# Side-chain swaps in a nanobody against a bacterial ArsR-type protein

The nanobody covered a largely acidic surface on its target, a bacterial HTH arsR-type domain-containing protein. This surface comprised a helix near the C-terminus, the loop after it, and a helical stretch from earlier in the chain.

Target sequence: MKEFLRVMKALSDPTRVKILKILERRSMCVCELQTALGSAQSTTSKHLKILEDAGLAASHKDGLWVNYTLADGRQSAYAASILGNLRHWLNDEGEIGDLLEDIERIDRYEILNKN

Starting nanobody: QVQLVESGGALVQPGGSLRLSCAASGFIFSIITVRWYRQAPGKEREWVAAISAGSGSITYEDSVKGRFTISRDDARNTVYLQMNSLKPEDTAVYYCAAREVPERIPLGQRPSPYHWGQGTQVTVSS

Residues are numbered sequentially along each chain, not by an antibody scheme. All structures and binding changes described here were computed predictions, not experimental observations.

At the start, binder residues I105, P106 and L107, in the CDR3 loop, lay along target residues 105 to 112, held by packing and backbone hydrogen bonds. Binder R35 and R99 formed salt bridges with target D98. Each mutant was built on and compared with the running best, initially this design.

## 1. I105L/P106Y/L107P

Binder I105 had packed against target D102, R105 and I106, binder P106 against target E110, I111 and L112, and binder L107 against target C31, E32 and R108. The swaps made for a far worse predicted binder. No reliable pose emerged. Proline lacks the amide hydrogen used in backbone pairing, a possible cause, but no swap was isolated.

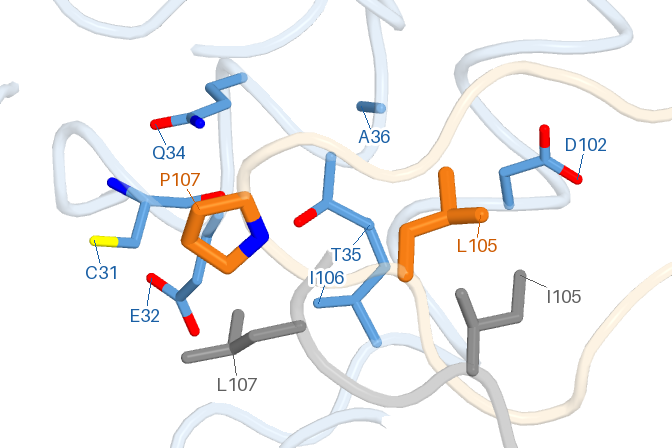
L107P and I105L laid onto the earlier pose, with old side chains gray, new ones orange, and target residues including C31, E32, D102 and I106 blue. In every panel, a dashed line is a polar contact in that particular model; the text goes by what most predictions agree on, which may be fewer bonds.

## 2. L107I

Besides its packing, binder L107 had hydrogen-bonded to the backbone of target E110 and L112. All told, the mutant was predicted to bind more weakly. Isoleucine kept the packing and added target D107, but the backbone bonds disappeared, as did the salt bridge from binder R104 to target E110. In this background, branching near the backbone may have disturbed the loop's alignment.

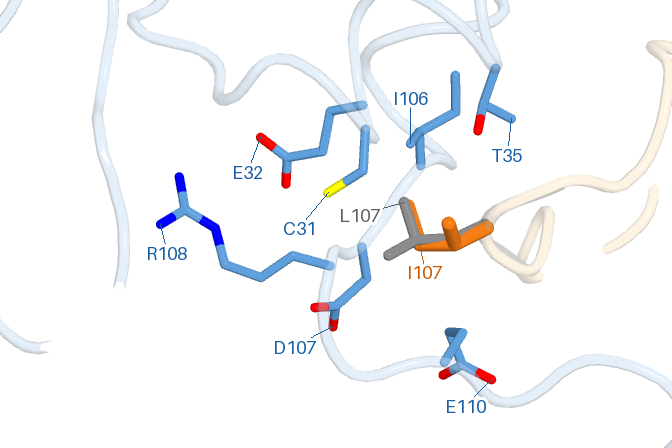
L107I among target C31, E32, D107, R108 and E110.

## 3. E103P

Binder E103 had only grazed target R105. When E103P was introduced into the running best, predicted binding declined sharply. The complex could not be modelled with confidence, and so marginal a contact did not explain the loss.

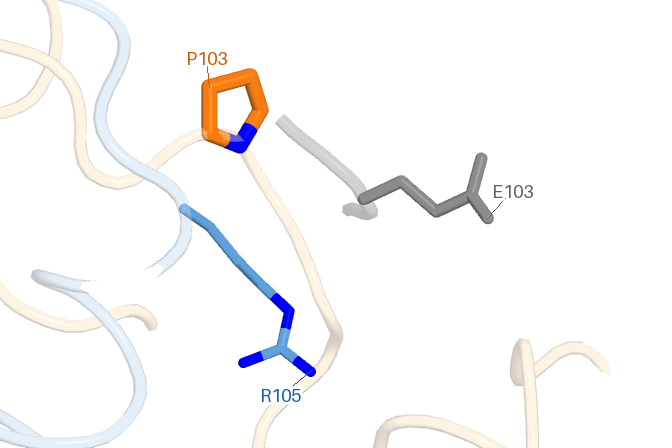
E103P laid onto the earlier pose beside target R105.

## 4. S30G/G54Y/L107I

Binder S30 in CDR1 and G54 in CDR2 had made no lasting contact, while L107 paired with the backbone of target E110 and L112. Together the swaps gave a tighter predicted binder, which became the running best.

Binder Y54 packed against target R105, neighbouring A53 gained a backbone hydrogen bond to target E101, and binder G30 stayed unengaged. This time binder I107 kept the backbone pairing and also touched target I111. An aromatic ring against arginine plausibly helped, although the credit could not be divided.

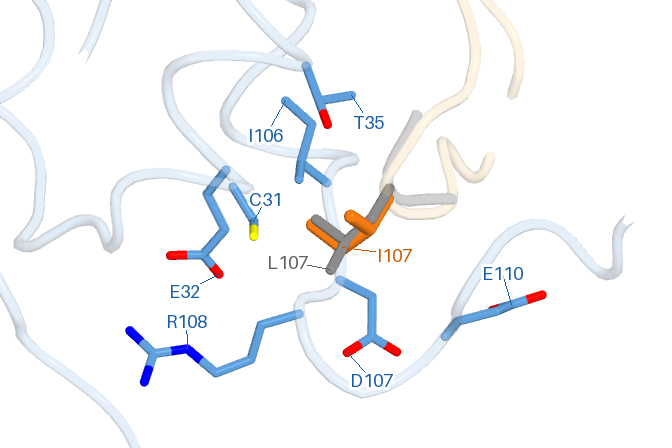
L107I with target C31, E32, T35, R108 and E110.

## 5. I105L

Binder I105 had rested on target D102, R105 and I106, pairing with the backbone of target R105 and D107. I105L made for an essentially unchanged binder in the prediction and was not kept. Leucine retained the packing and reached target T35, perhaps offsetting the lost bond to target D107 and the lost contact between binder P111 and target G38.

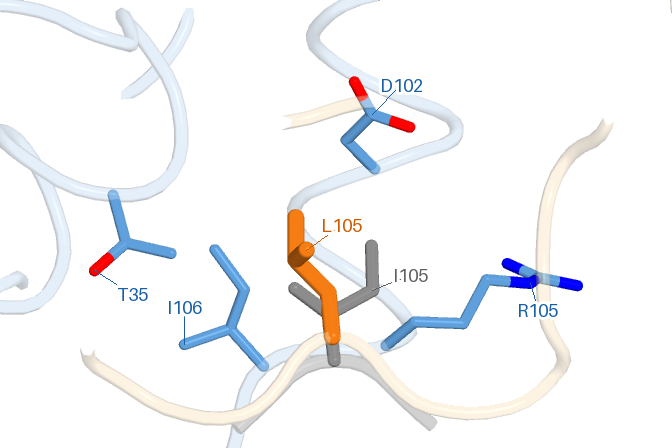
I105L among target T35, D102, R105 and I106.

## 6. Y54R/E103R/I107L

Binder Y54 had leaned on target R105, which binder E103 brushed, and binder I107 had bonded to target E110 and L112. Overall, the mutant was expected to bind more weakly. Binder R54 put positive charge near target R105, and R103 hardly engaged it. Binder L107 lost the bond to target L112, and binder A53 its bond to target E101. Repulsion and poorer pairing may both have contributed.

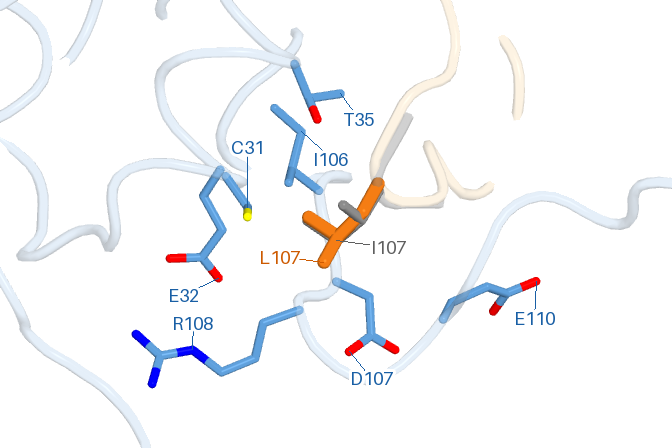
I107L beside target C31, E32, R108 and E110.

## 7. I105V

Binder I105 had occupied the space beside target D102, R105 and I106. With I105V in the running best, computed binding fell steeply. No dependable pose was found. Since leucine had been tolerated, valine, one carbon smaller, probably filled this space too poorly.

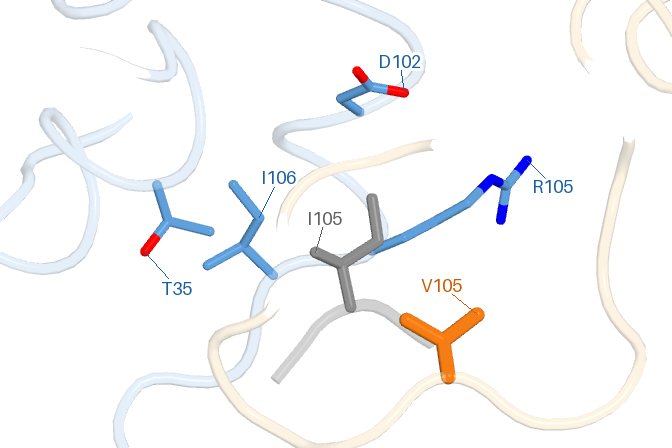
I105V laid onto the earlier pose among target T35, D102, R105 and I106.

## 8. G108L

The backbone of binder G108, in CDR3, had hydrogen-bonded to target T35. G108L was predicted to make the nanobody a much looser binder. Leucine kept that bond and touched target Q34, but the pose shifted and binder P106 came away from target E110. The site apparently left little room for a side chain.

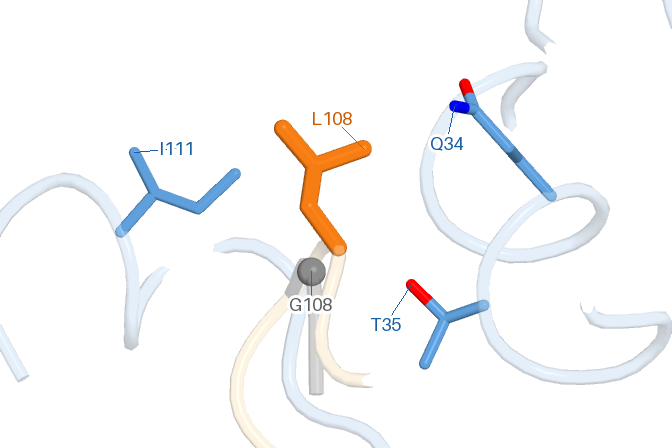
G108L near target Q34, T35 and I111.

## 9. Y114K

Binder Y114, late in CDR3, had packed against and hydrogen-bonded to target D98. The swap made for a far worse binder in the model. The nanobody could not be placed reliably. Lysine's complementary charge was seemingly no substitute for tyrosine's ring and hydroxyl.

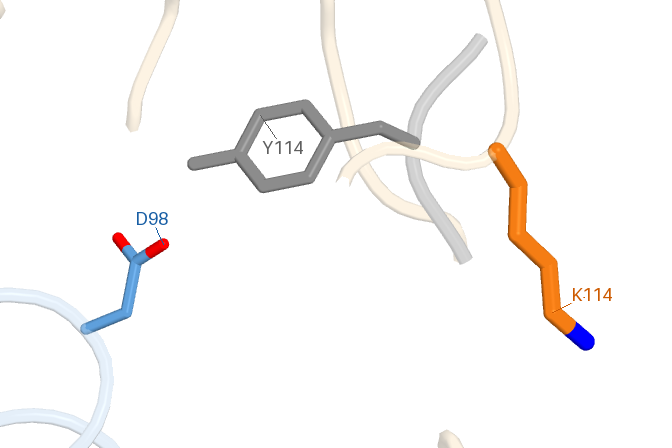
Y114K laid onto the earlier pose beside target D98.

## 10. S52N/P106H/P111A

Binder S52 had skimmed target E101, binder P106 had lain against target E110, I111 and L112, and binder P111 against target G38. All told, the mutant was predicted to bind far more weakly. N52 remained marginal, H106 only brushed target T35 and E110, and binder A111 held no stable contact. Lost nonpolar packing in CDR3 was a likely cause, though no swap was isolated.

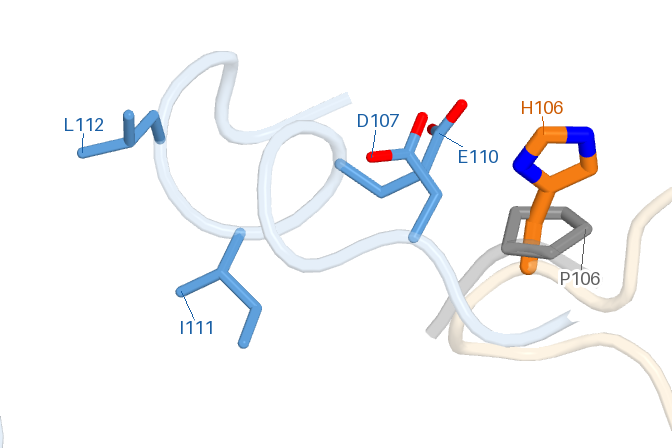
P106H with target D107, E110, I111 and L112.

## 11. S57R

Binder S57, in CDR2, had made no consistent contact. When S57R was introduced, predicted binding improved, and the mutant became the running best. Arginine formed a salt bridge with target D92 and a hydrogen bond to the backbone of target N91. Reaching this acidic loop with a long cationic side chain apparently outweighed the loss of a salt bridge between binder R99 and target E101.

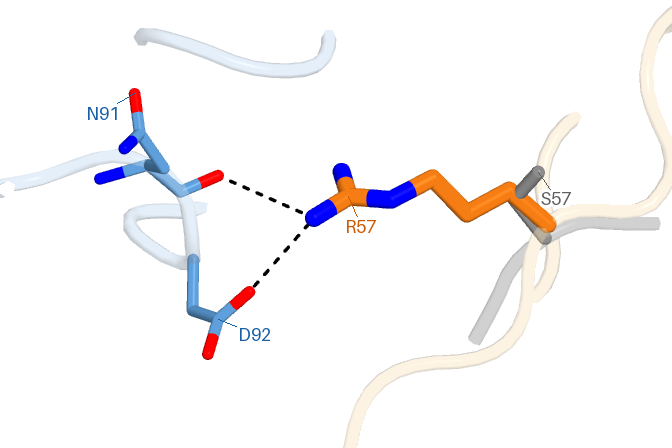
S57R beside target N91 and D92.

## 12. E103P

Binder E103 had still made only glancing contact with target R105. Relative to the running best, E103P gave a predicted binder neither tighter nor looser, and was not adopted. Proline remained peripheral. Binder W47 met target D92 and binder R99 bonded to the backbone of target D98, while binder D62 brought like charge near target D92. The contrast with mutant 3 suggested that tolerance of proline depended on the surrounding sequence.

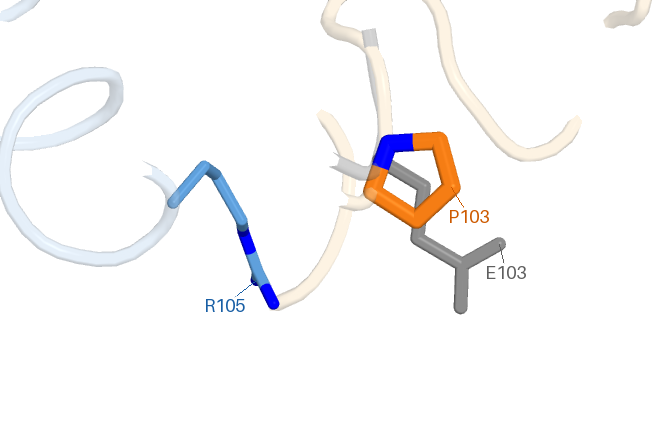
E103P next to target R105.

## 13. I107K

Binder I107 had nestled among target C31, E32, R108 and I111. I107K made for a much worse predicted binder. In a different pose, lysine formed a salt bridge with target E110 and paired with the backbone of target Y109. Despite nearby acids, the original site seemed to favor a nonpolar side chain.

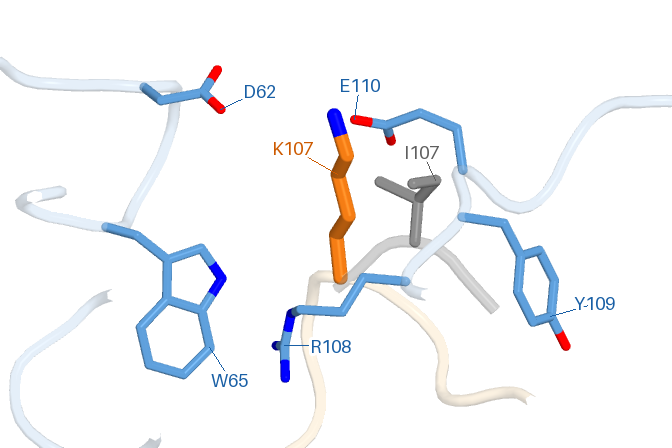
I107K, with the old binder laid onto the new pose, near target D62, W65, R108, Y109 and E110.

## 14. S52Q/E103P/P106L

Binder S52 and E103 had scarcely reached target E101 and R105, respectively, while binder P106 packed against target E110 and L112. Overall, the mutant was predicted to bind more strongly, and all three swaps were carried forward.

Binder Q52 packed against target G97 and E101 and hydrogen-bonded to the G97 backbone. Binder P103 and L106 kept their predecessors' contacts. New packing joined binder T59 to target D92, and binder R104 and I107 to target E110. Glutamine may have spanned a gap that serine and asparagine could not, but it was not tested alone.

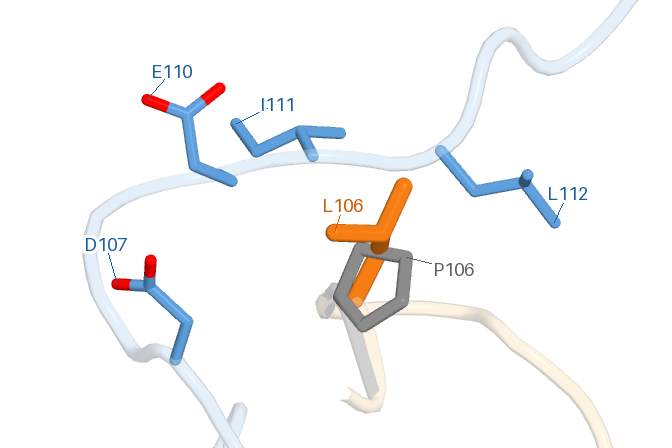
P106L among target D107, E110, I111 and L112.

## 15. R57Y/I105F/L106D

Binder R57 had engaged target N91 and D92, binder I105 had paired with target R105 and D107, and binder L106 had covered target E110 and L112. With these swaps, modelled binding declined greatly. Binder Y57 had no steady partner, and F105 reached target T35 but lost target D102 and D107. Binder D106 traded its former partners for a salt bridge with target K114, which apparently could not repay the combined losses.

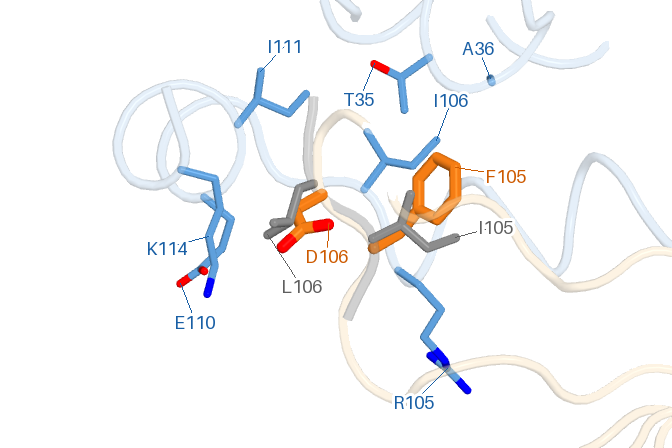
I105F and L106D with target T35, R105, I106, E110 and K114.

## 16. Y54N/S55R/G108E

Binder Y54 had contacted target E101 and R105, binder S55 had grazed target E101, and binder G108 had bonded to target T35. The swaps were predicted to make a far looser binder. No trustworthy pose resulted. Crowding at position 108 would fit mutant 8, though removing the aromatic ring may also have mattered.

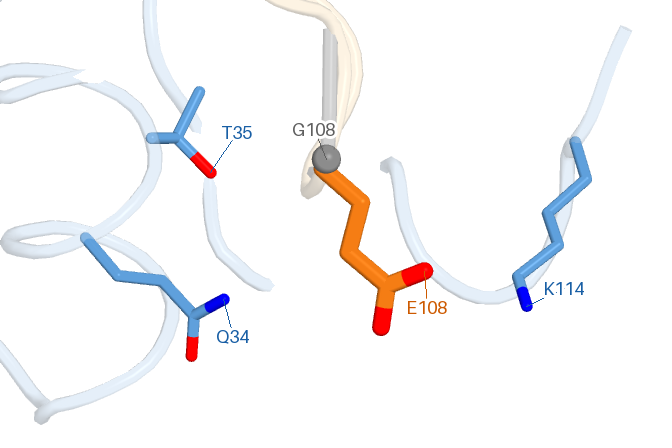
G108E near target Q34, T35 and K114.

## 17. Q52T/Y54R/P103E

Binder Q52 had held target G97 and E101, binder Y54 had lain against target E101 and R105, and binder P103 had brushed target R105. The combination made for a far worse predicted binder. T52 hardly reached target E101, binder R54 set like charge against target R105, and binder E103 stayed marginal. Binder R57 lost its salt bridge to target D92, and binder T59 its packing there. Shorter reach and repulsion may together have loosened CDR2.

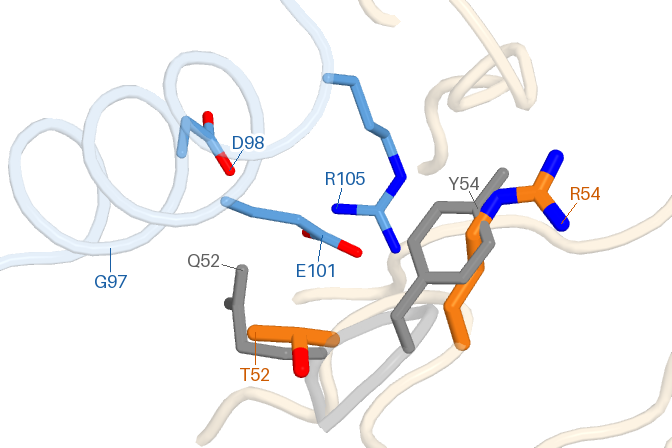
Y54R and Q52T beside target G97, D98, E101 and R105.

## The resulting design

Mutant 14 was the best overall, carrying S30G/S52Q/G54Y/S57R/E103P/P106L/L107I. It was predicted to bind far better than the starting nanobody, with a confidently modelled interface.

Final sequence: QVQLVESGGALVQPGGSLRLSCAASGFIFGIITVRWYRQAPGKEREWVAAIQAYSGRITYEDSVKGRFTISRDDARNTVYLQMNSLKPEDTAVYYCAAREVPPRILIGQRPSPYHWGQGTQVTVSS

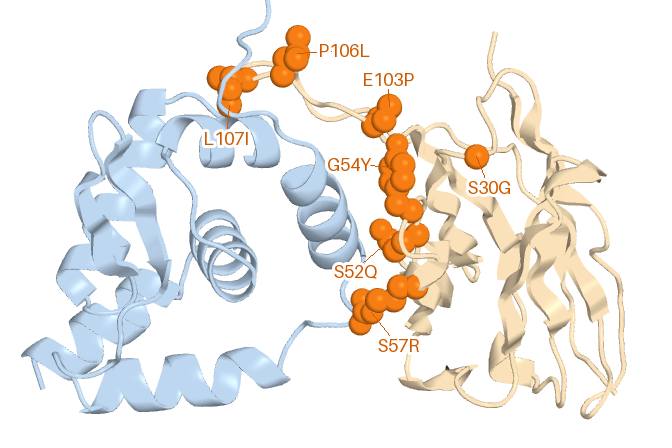
The whole final complex, with the target pale blue, the binder pale orange, and side chains that differ from the start as orange spheres.

## What the target wants from a binder

The predictions favored a nonpolar CDR3 segment paired, backbone to backbone, with the target's C-terminal loop. In the binder, this meant isoleucine or leucine at 105, proline or leucine at 106, and glycine at 108. Position 107 took leucine or isoleucine, the latter faring well only in backgrounds that preserved its backbone bonds.

Around that segment, the favored design met target D98 with binder R35, R99 and Y114, and extended the interface through CDR2. Arginine at binder position 57, facing target D92, was the only gain traced to a single swap. A long polar glutamine at 52 and an aromatic tyrosine at 54 were supported as parts of combinations.

The predictions argued against shrinking binder residue 105, adding a side chain at 108, or placing lysine at 107 or 114. Combined swaps also cautioned against histidine or aspartate at 106, and against arginine at 54, which faced target R105. Although the surface was acidic, added positive charge was favored only where it reached an acid without displacing existing packing.